A nanobody against the bacterial transcriptional regulator MraZ

The surface of MraZ that this nanobody covers is assembled from several helices, short stretches of strand and the loops beside them. It mixes aromatic and aliphatic side chains with both acidic and basic ones.

The target sequence is: MIFSGEYEHRIDTQGRIAIPARFKTAFTDGIVLGRAYDACVIAYTPEEWERAASEIAKQPATSATARRLARLTFAGAFSANLDRIGRVVIPQQLRDYADLIEDVVIIGTGRFIEIWSSAAWAEERQTLDTEASAIAESAPSTPTENEQANGFVRNHQSESGE

The starting nanobody, 123 residues long, is: QVKLEESGGGSVQAGGSLRLSCAASGHIIRIIKSGWFRQVPGKEREGVARIRTKSGSTWYADSVRDRFTISQDNAKNTVYLQMNSLKLEDTAIYYCTLVAPLEDLGGFPVEVWGQGTQVTVSS

Structure prediction before any mutation:
Amino acid sequence: MIFSGEYEHRIDTQGRIAIPARFKTAFTDGIVLGRAYDACVIAYTPEEWERAASEIAKQPATSATARRLARLTFAGAFSANLDRIGRVVIPQQLRDYADLIEDVVIIGTGRFIEIWSSAAWAEERQTLDTEASAIAESAPSTPTENEQANGFVRNHQSESGE
Amino acid sequence: QVKLEESGGGSVQAGGSLRLSCAASGHIIRIIKSGWFRQVPGKEREGVARIRTKSGSTWYADSVRDRFTISQDNAKNTVYLQMNSLKLEDTAIYYCTLVAPLEDLGGFPVEVWGQGTQVTVSS
């Protein structure tokens, strides 16, 4: 499945968030929640998690940077399942990391989804719009084309270290 | 390596004011957000205030809303907590935090914590 679009949601006081209905079938076999390189939560399908984790694990064990990155990535990753109505609990550690208190935005980034606080997403969208304007002087754009602003959106979508 | 240094803690009578400061030093590319947490020994740590560096957007716990103000001086990599109308229940260890990408981790953002500063409010 290719994940696309923005979806405004809320996180409840127990840390639960509803996955958009059109994304639910991608998570039938589970969901893996982790820290993104931006201050947001990344949610992988089990397949995409296995691919991303394999890339981190291939780094040489003699590299101190690689070992520290592996610890941050794997120790900060949480496997879960959607409940019967398509909700998942976001662990407190990840909610604190991404500032997920009440208003959130779920975005599709192609291979996975990201969960942002609404405030953090507004900041990121302003940055993307600024960069898109600087580059798009010679290229057409579409109404929702953060990703089509050429490399800008793709850079954000590929933060999982592929 | 990033280091946080808190200052401005101490003892004050109820109704008084204190201003906490947290200066970040070390190899910092940028700060994404900063905040203050507090902890009464034996109890869970609680978020007090947060500020997003770029937008200046703030959040406050209900227990401190309208009494505490978070602010920042980005040129000095410093975040402040102005605490007014202090109550006995504000007695705690206050911890400064920030989230920043670290260059030696390939830009992976981490949360850095200060050592804490004691605030004691007496009647």

Numbering runs sequentially along each chain and follows no antibody scheme. All structures and outcomes here are computed predictions, untested by experiment. Each variant is built on and compared with the working design, the best so far. At first that is the starting nanobody, which has no reliable placement on MraZ and so no contacts to describe.

The first variant puts asparagine in place of both Arg52 in the binder's CDR2 and Asp104 in CDR3. According to the prediction, this makes the binder worse at holding the target. Two charges are gone, but with neither design placed reliably, the structures cannot say why that matters.

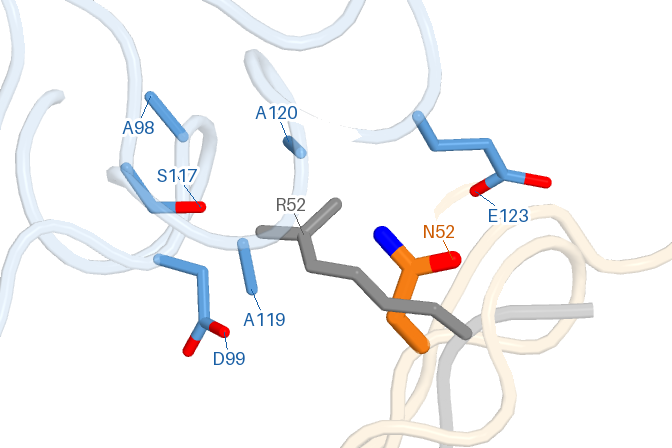
Asparagine in place of Arg52 near target Asp99 and Glu123, with the old side chain gray, the new one orange and target residues blue. Dashes in these pictures mark polar contacts in a single prediction; the discussion ignores those that don't recur across predictions.

The next changes CDR3 alone, with glycine in place of Asp104, glutamate in place of Leu105 and leucine in place of Phe108. Predicted binding worsens. The loop gives up hydrophobic surface, but the placement is still too uncertain to show a cause.

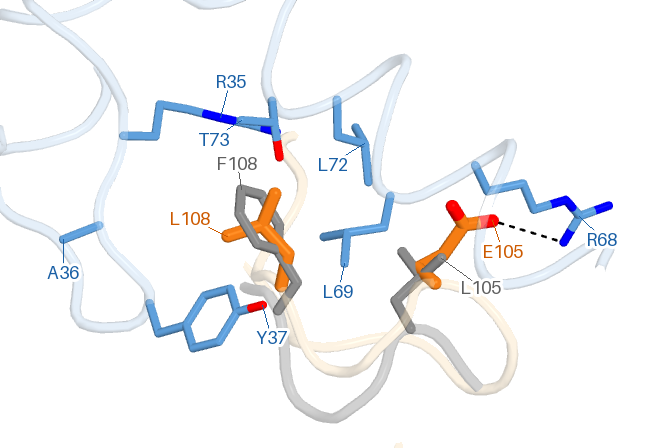
Leucine in place of Phe108 and glutamate in place of Leu105, with target Tyr37, Arg68, Leu69 and Leu72.

If the binder is given lysine in place of Arg52, isoleucine in place of Leu105 and methionine in place of Pro109, it will likely bind the target less well. Again no dependable complex emerges to explain the result, and the starting sequence remains the working design.

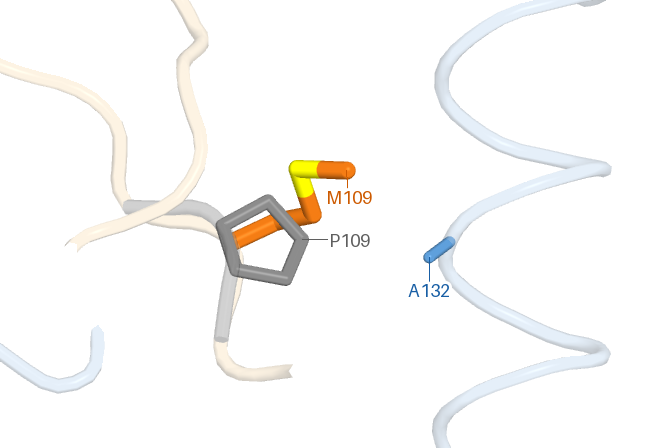
Methionine in place of Pro109 with target Ala132, the old binder laid onto the new pose.

Leucine in place of Val99, in the binder's CDR3, leaves it a far stronger binder in the prediction. The nanobody now settles into a definite position, with Leu99 against the target's Tyr97. Leucine reaches one carbon farther than valine, which probably lets it make good hydrophobic contact with the ring. This becomes the working design.

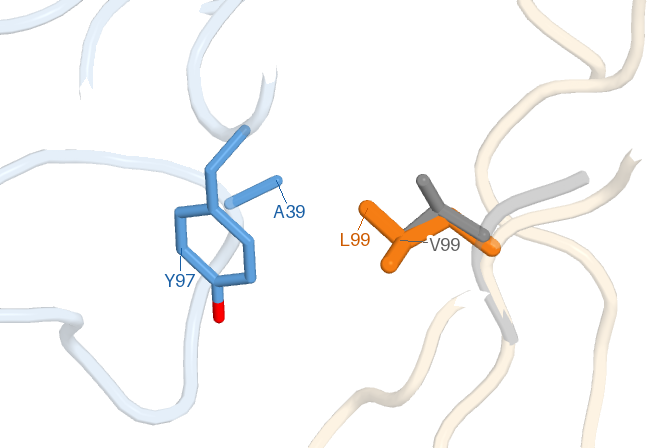
Leucine in place of the binder's Val99, with target Ala39 and Tyr97.

Next come tyrosine in place of Arg30, a CDR1 residue with no lasting target contact, and phenylalanine in place of Pro109, which rests against the target's Tyr37 and Tyr97. Adding these should make binding much weaker. The defined pose disappears. Losing a compact, rigid proline beside two tyrosines is a plausible cause, although the substitution at 30 may contribute.

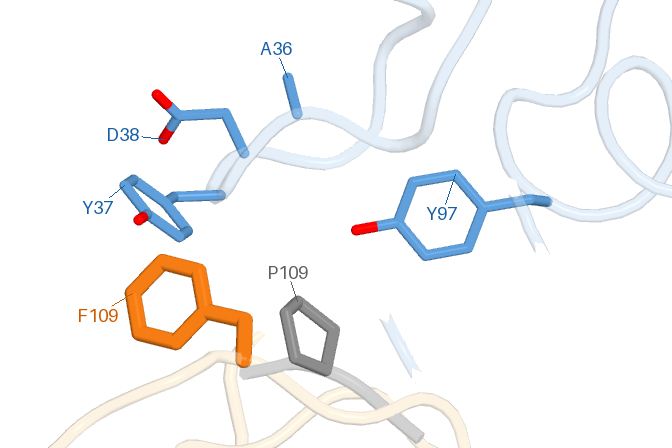
Phenylalanine in place of Pro109, with target Tyr37, Asp38 and Tyr97.

Another variant has leucine in place of Ile29, arginine in place of Lys33 and glutamine in place of Gly106. Ile29 makes no steady contact, and Gly106 only grazes the target's Tyr37. Lys33, in CDR1, hydrogen-bonds to the backbone of the target's Asp96 and Tyr97 and forms a salt bridge with its Asp99. The model says these substitutions strengthen the interface. Arg33 keeps the lysine's contacts, and Leu29 stays out of the interface. Gln106 and the neighboring Leu105 now meet the target's Leu69, while Arg52 reaches its Ala119. Better coverage of the Leu69 helix may explain the gain, though no substitution is tested alone. All three are carried forward.

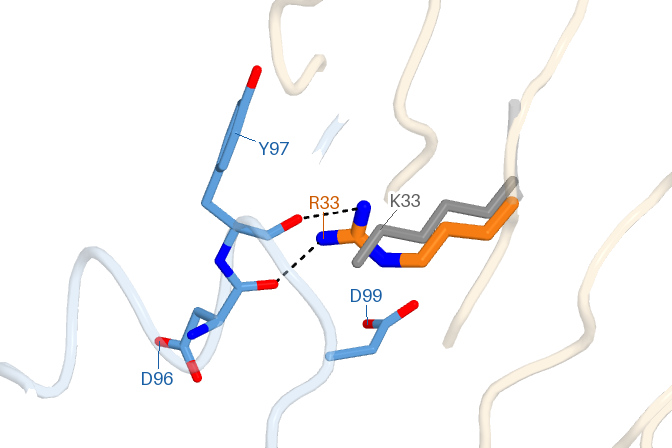
Arginine in place of Lys33, with target Asp96, Tyr97 and Asp99.

Then histidine goes in place of Ser57, which brushes the target's Ala119 from CDR2, and valine in place of Ala100, which has no regular partner. According to the prediction, the pair makes the binder better at holding the target. His57 lies against Ala119 as Arg52 leaves it, and Val100 finds no partner either. The binder's Arg50 gains a hydrogen bond to the target's Asp96 backbone and a contact with Ile101, and Trp59 meets the target's Asp99. CDR2 seems to seat more closely, though the credit belongs to the pair. Both join the working design.

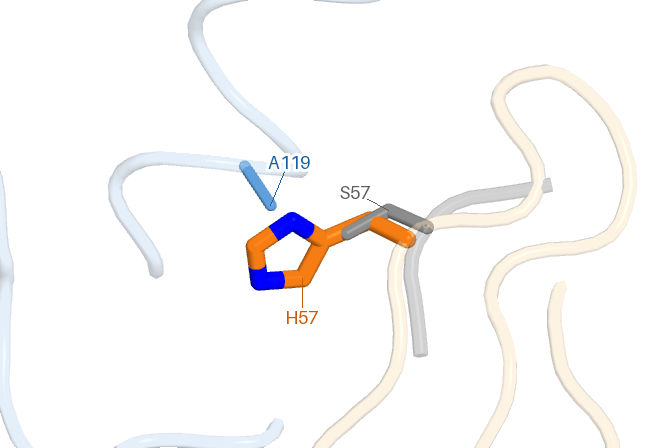
Histidine in place of Ser57, with target Ala119.

The following variant restores valine in place of the binder's Leu99, which sits against the target's Tyr97. Predicted binding worsens. Valine only skims Tyr97 and Ala39 of the target, and although Pro109 picks up Ala39, Trp59 loses the target's Asp99 and Ala119. The pose survives this time, but the result again suggests that leucine's reach matters. Leu99 stays.

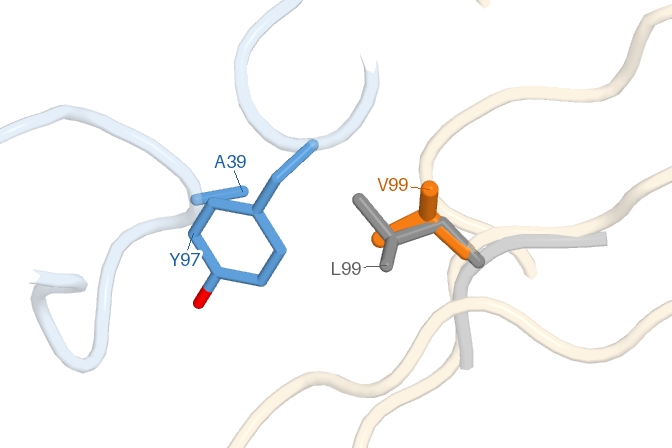
Valine in place of the binder's Leu99, with target Ala39 and Tyr97.

Now lysine goes in place of Arg33, arginine in place of Ser55 and valine in place of Leu105. Arg33 holds the target's Asp96 to Asp99 segment, Ser55 hydrogen-bonds to its Glu123, and Leu105 lies on its Arg68 and Leu69. Given these, the binder will likely bind far worse. Lys33 reproduces the arginine's contacts, but Arg55 touches Glu123 without the hydrogen bond, and Val105 trades Leu69 for Leu72. Arg50 also loses its bonds to the target's Asp96, and Ile32 leaves Ala39. An opposite charge beside Glu123 apparently does not make up for these losses.

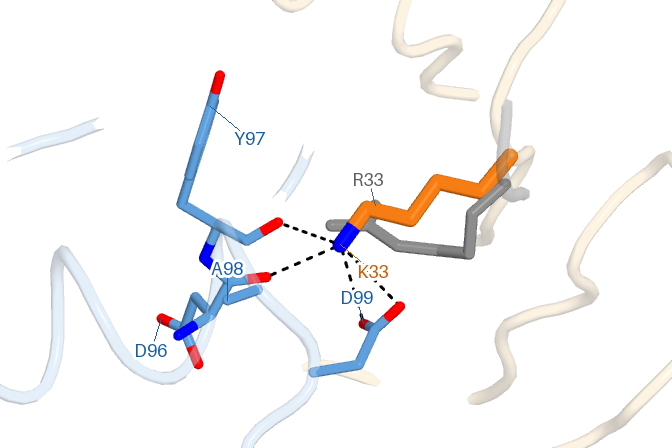
Lysine in place of Arg33, with target Asp96, Tyr97 and Asp99.

Back in CDR3, a variant has glutamate in place of Asp104, aspartate in place of Phe108 and leucine in place of Pro109. Asp104 forms a salt bridge with the target's Arg68 and a backbone hydrogen bond with Thr65. Phe108 nestles among the target's Arg35, Tyr37, Leu69 and Leu72, and Pro109 meets the two tyrosines. These substitutions leave a much weaker predicted binder. Glu104 loses both polar bonds, Asp108 keeps only Tyr37, and contacts made by Ile32, Arg50 and Trp59 fall away. Leu109 actually touches more of the target, including a backbone hydrogen bond to Arg35. That probably cannot offset the lost salt bridge and a carboxylate in a largely hydrophobic site.

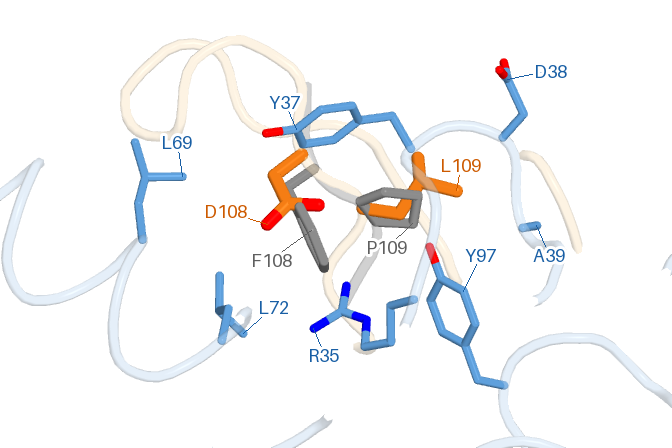
Leucine in place of Pro109 and aspartate in place of Phe108, with target Arg35, Tyr37, Leu69, Leu72 and Tyr97.

Consider serine in place of Arg50, glycine in place of Arg52 and phenylalanine in place of Gly107. Arg50 forms salt bridges with the target's Asp96 and Asp99, Arg52 with its Asp99 and Glu123, and Gly107 lightly touches its Tyr37. Adding these should make binding much weaker. The nanobody can no longer be placed with confidence. Stripping two positive charges from an acidic patch could account for this, and a ring at 107 may also crowd the target.

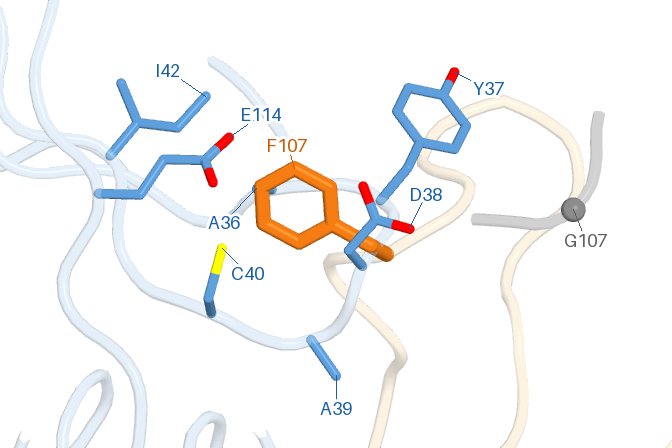
Phenylalanine in place of Gly107 near target Tyr37, Asp38 and Ala39, the variant laid onto the earlier design's pose.

The next variant has methionine in place of Arg33, alanine in place of Ser55 and proline in place of Val110. The first two old residues bond to the target's Asp96 to Asp99 segment and Glu123 respectively, while Val110 is at the edge of its Leu72. The model says the interface is greatly weakened. No reliable pose remains. Neither methionine nor alanine can supply the old side-chain hydrogen bonds, and proline may distort CDR3, so the cause could be shared.

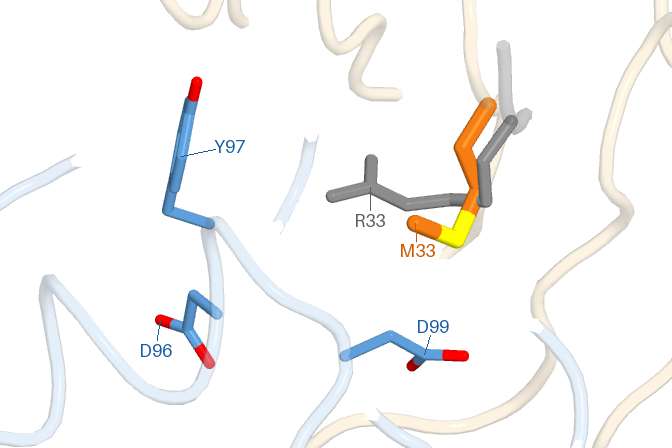
Methionine in place of Arg33, with target Asp96, Tyr97 and Asp99.

Glutamine then goes in place of Arg52, which bridges the target's Asp99 and Glu123 and lies against Ala120. According to the prediction, this alone makes the binder far worse at holding the target. Gln52 keeps only Ala120. Arg33 also loses its salt bridge to Asp99, Arg50 its hydrogen bond to the Asp96 backbone, and Ile32 its contact with Ala39. Arg52 thus appears to steady a wider network. The earlier lysine variant kept the charge and also fared worse, but it carried other substitutions and had no settled pose.

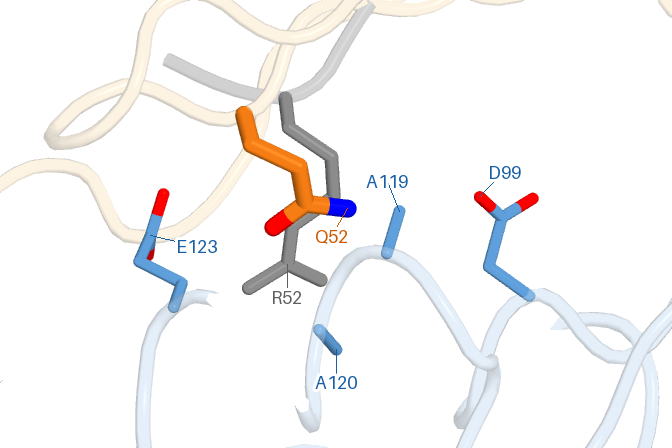
Glutamine in place of Arg52, with target Asp99, Ala120 and Glu123.

Another CDR3 variant puts alanine in place of Asp104, isoleucine in place of Gln106 and phenylalanine in place of Pro109. The old residues engage the target's Thr65 and Arg68, its Thr65 and Leu69, and its two tyrosines, respectively. Predicted binding worsens sharply. The pose dissolves, as it did in the other variant with Phe109, although here the missing partner for Arg68 is an equally reasonable explanation.

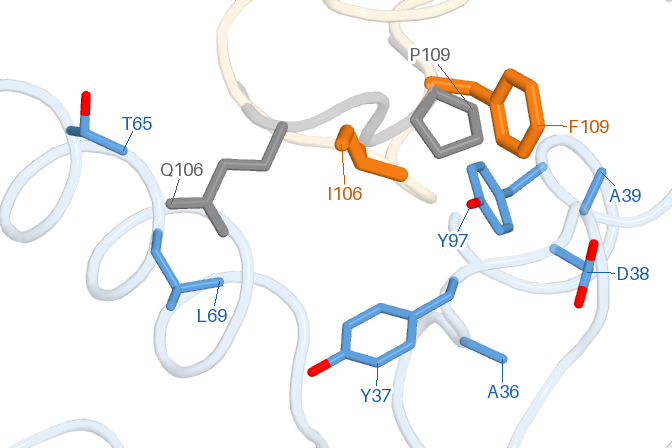
Phenylalanine in place of Pro109 and isoleucine in place of Gln106, with target Tyr37, Thr65, Leu69 and Tyr97.

Take isoleucine in place of Arg33, the partner of the target's Asp96 to Asp99 segment, and tyrosine in place of Ser55, the partner of its Glu123. With these, the binder will likely bind much worse. Ile33 hardly reaches Asp99, and Tyr55 lies along the target's Glu123 and Gln126 without the hydrogen bond. Arg50 loses its salt bridge to Asp96 and its contact with Ile101, and Ile32 again leaves Ala39. Bulk seems a poor replacement for polar bonds on this acidic surface.

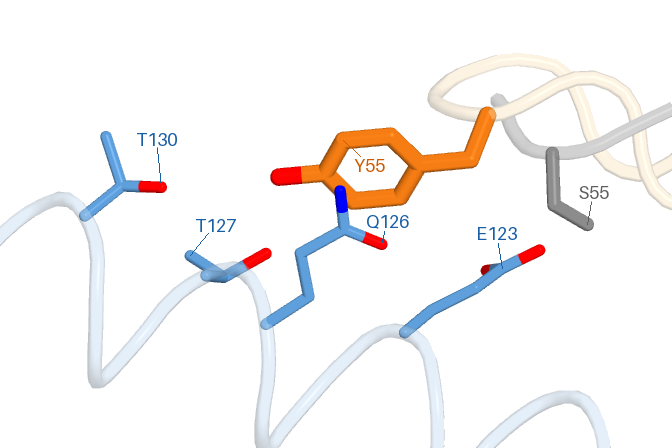
Tyrosine in place of Ser55, with target Glu123, Gln126 and Thr127.

The best design overall is therefore the one reached with histidine at 57 and valine at 100, which also carries Leu29, Arg33, Leu99 and Gln106. It has a confidently modelled interface and is predicted to bind far better than the start.

Its sequence is: QVKLEESGGGSVQAGGSLRLSCAASGHILRIIRSGWFRQVPGKEREGVARIRTKSGHTWYADSVRDRFTISQDNAKNTVYLQMNSLKLEDTAIYYCTLLVPLEDLQGFPVEVWGQGTQVTVSS

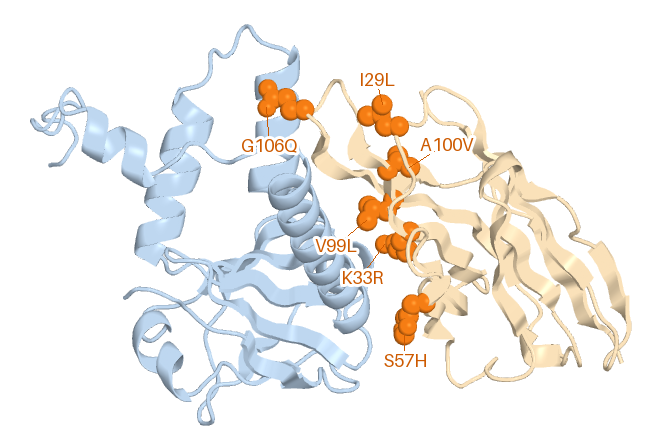
The final complex, with the target pale blue, the binder pale orange and side chains that differ from the start as orange spheres.

On the acidic patch formed by the target's Asp96, Asp99 and Glu123, the predictions favor long, positively charged binder side chains: arginine at 50 and 52, and arginine or lysine, which make the same contacts, at 33. Beside them they favor a small hydrogen-bonding serine at 55, with His57 and Trp59 covering the target's Ala119.

From CDR3, they favor leucine at 99 against the target's Tyr97, proline at 109 against Tyr37 and Tyr97, and phenylalanine at 108 beside Leu69 and Leu72. Leu105 and Gln106 cover the Leu69 helix, and Asp104 pairs with its Arg68.

The clearest things to avoid, each tested alone, are shortening the binder's Leu99 to valine and neutralizing Arg52 with glutamine. On the weaker evidence of combined substitutions, the predictions also disfavor hydrophobic residues at 33, a charge at 108, larger residues at 109, and giving up Arg50, Ser55 or Asp104.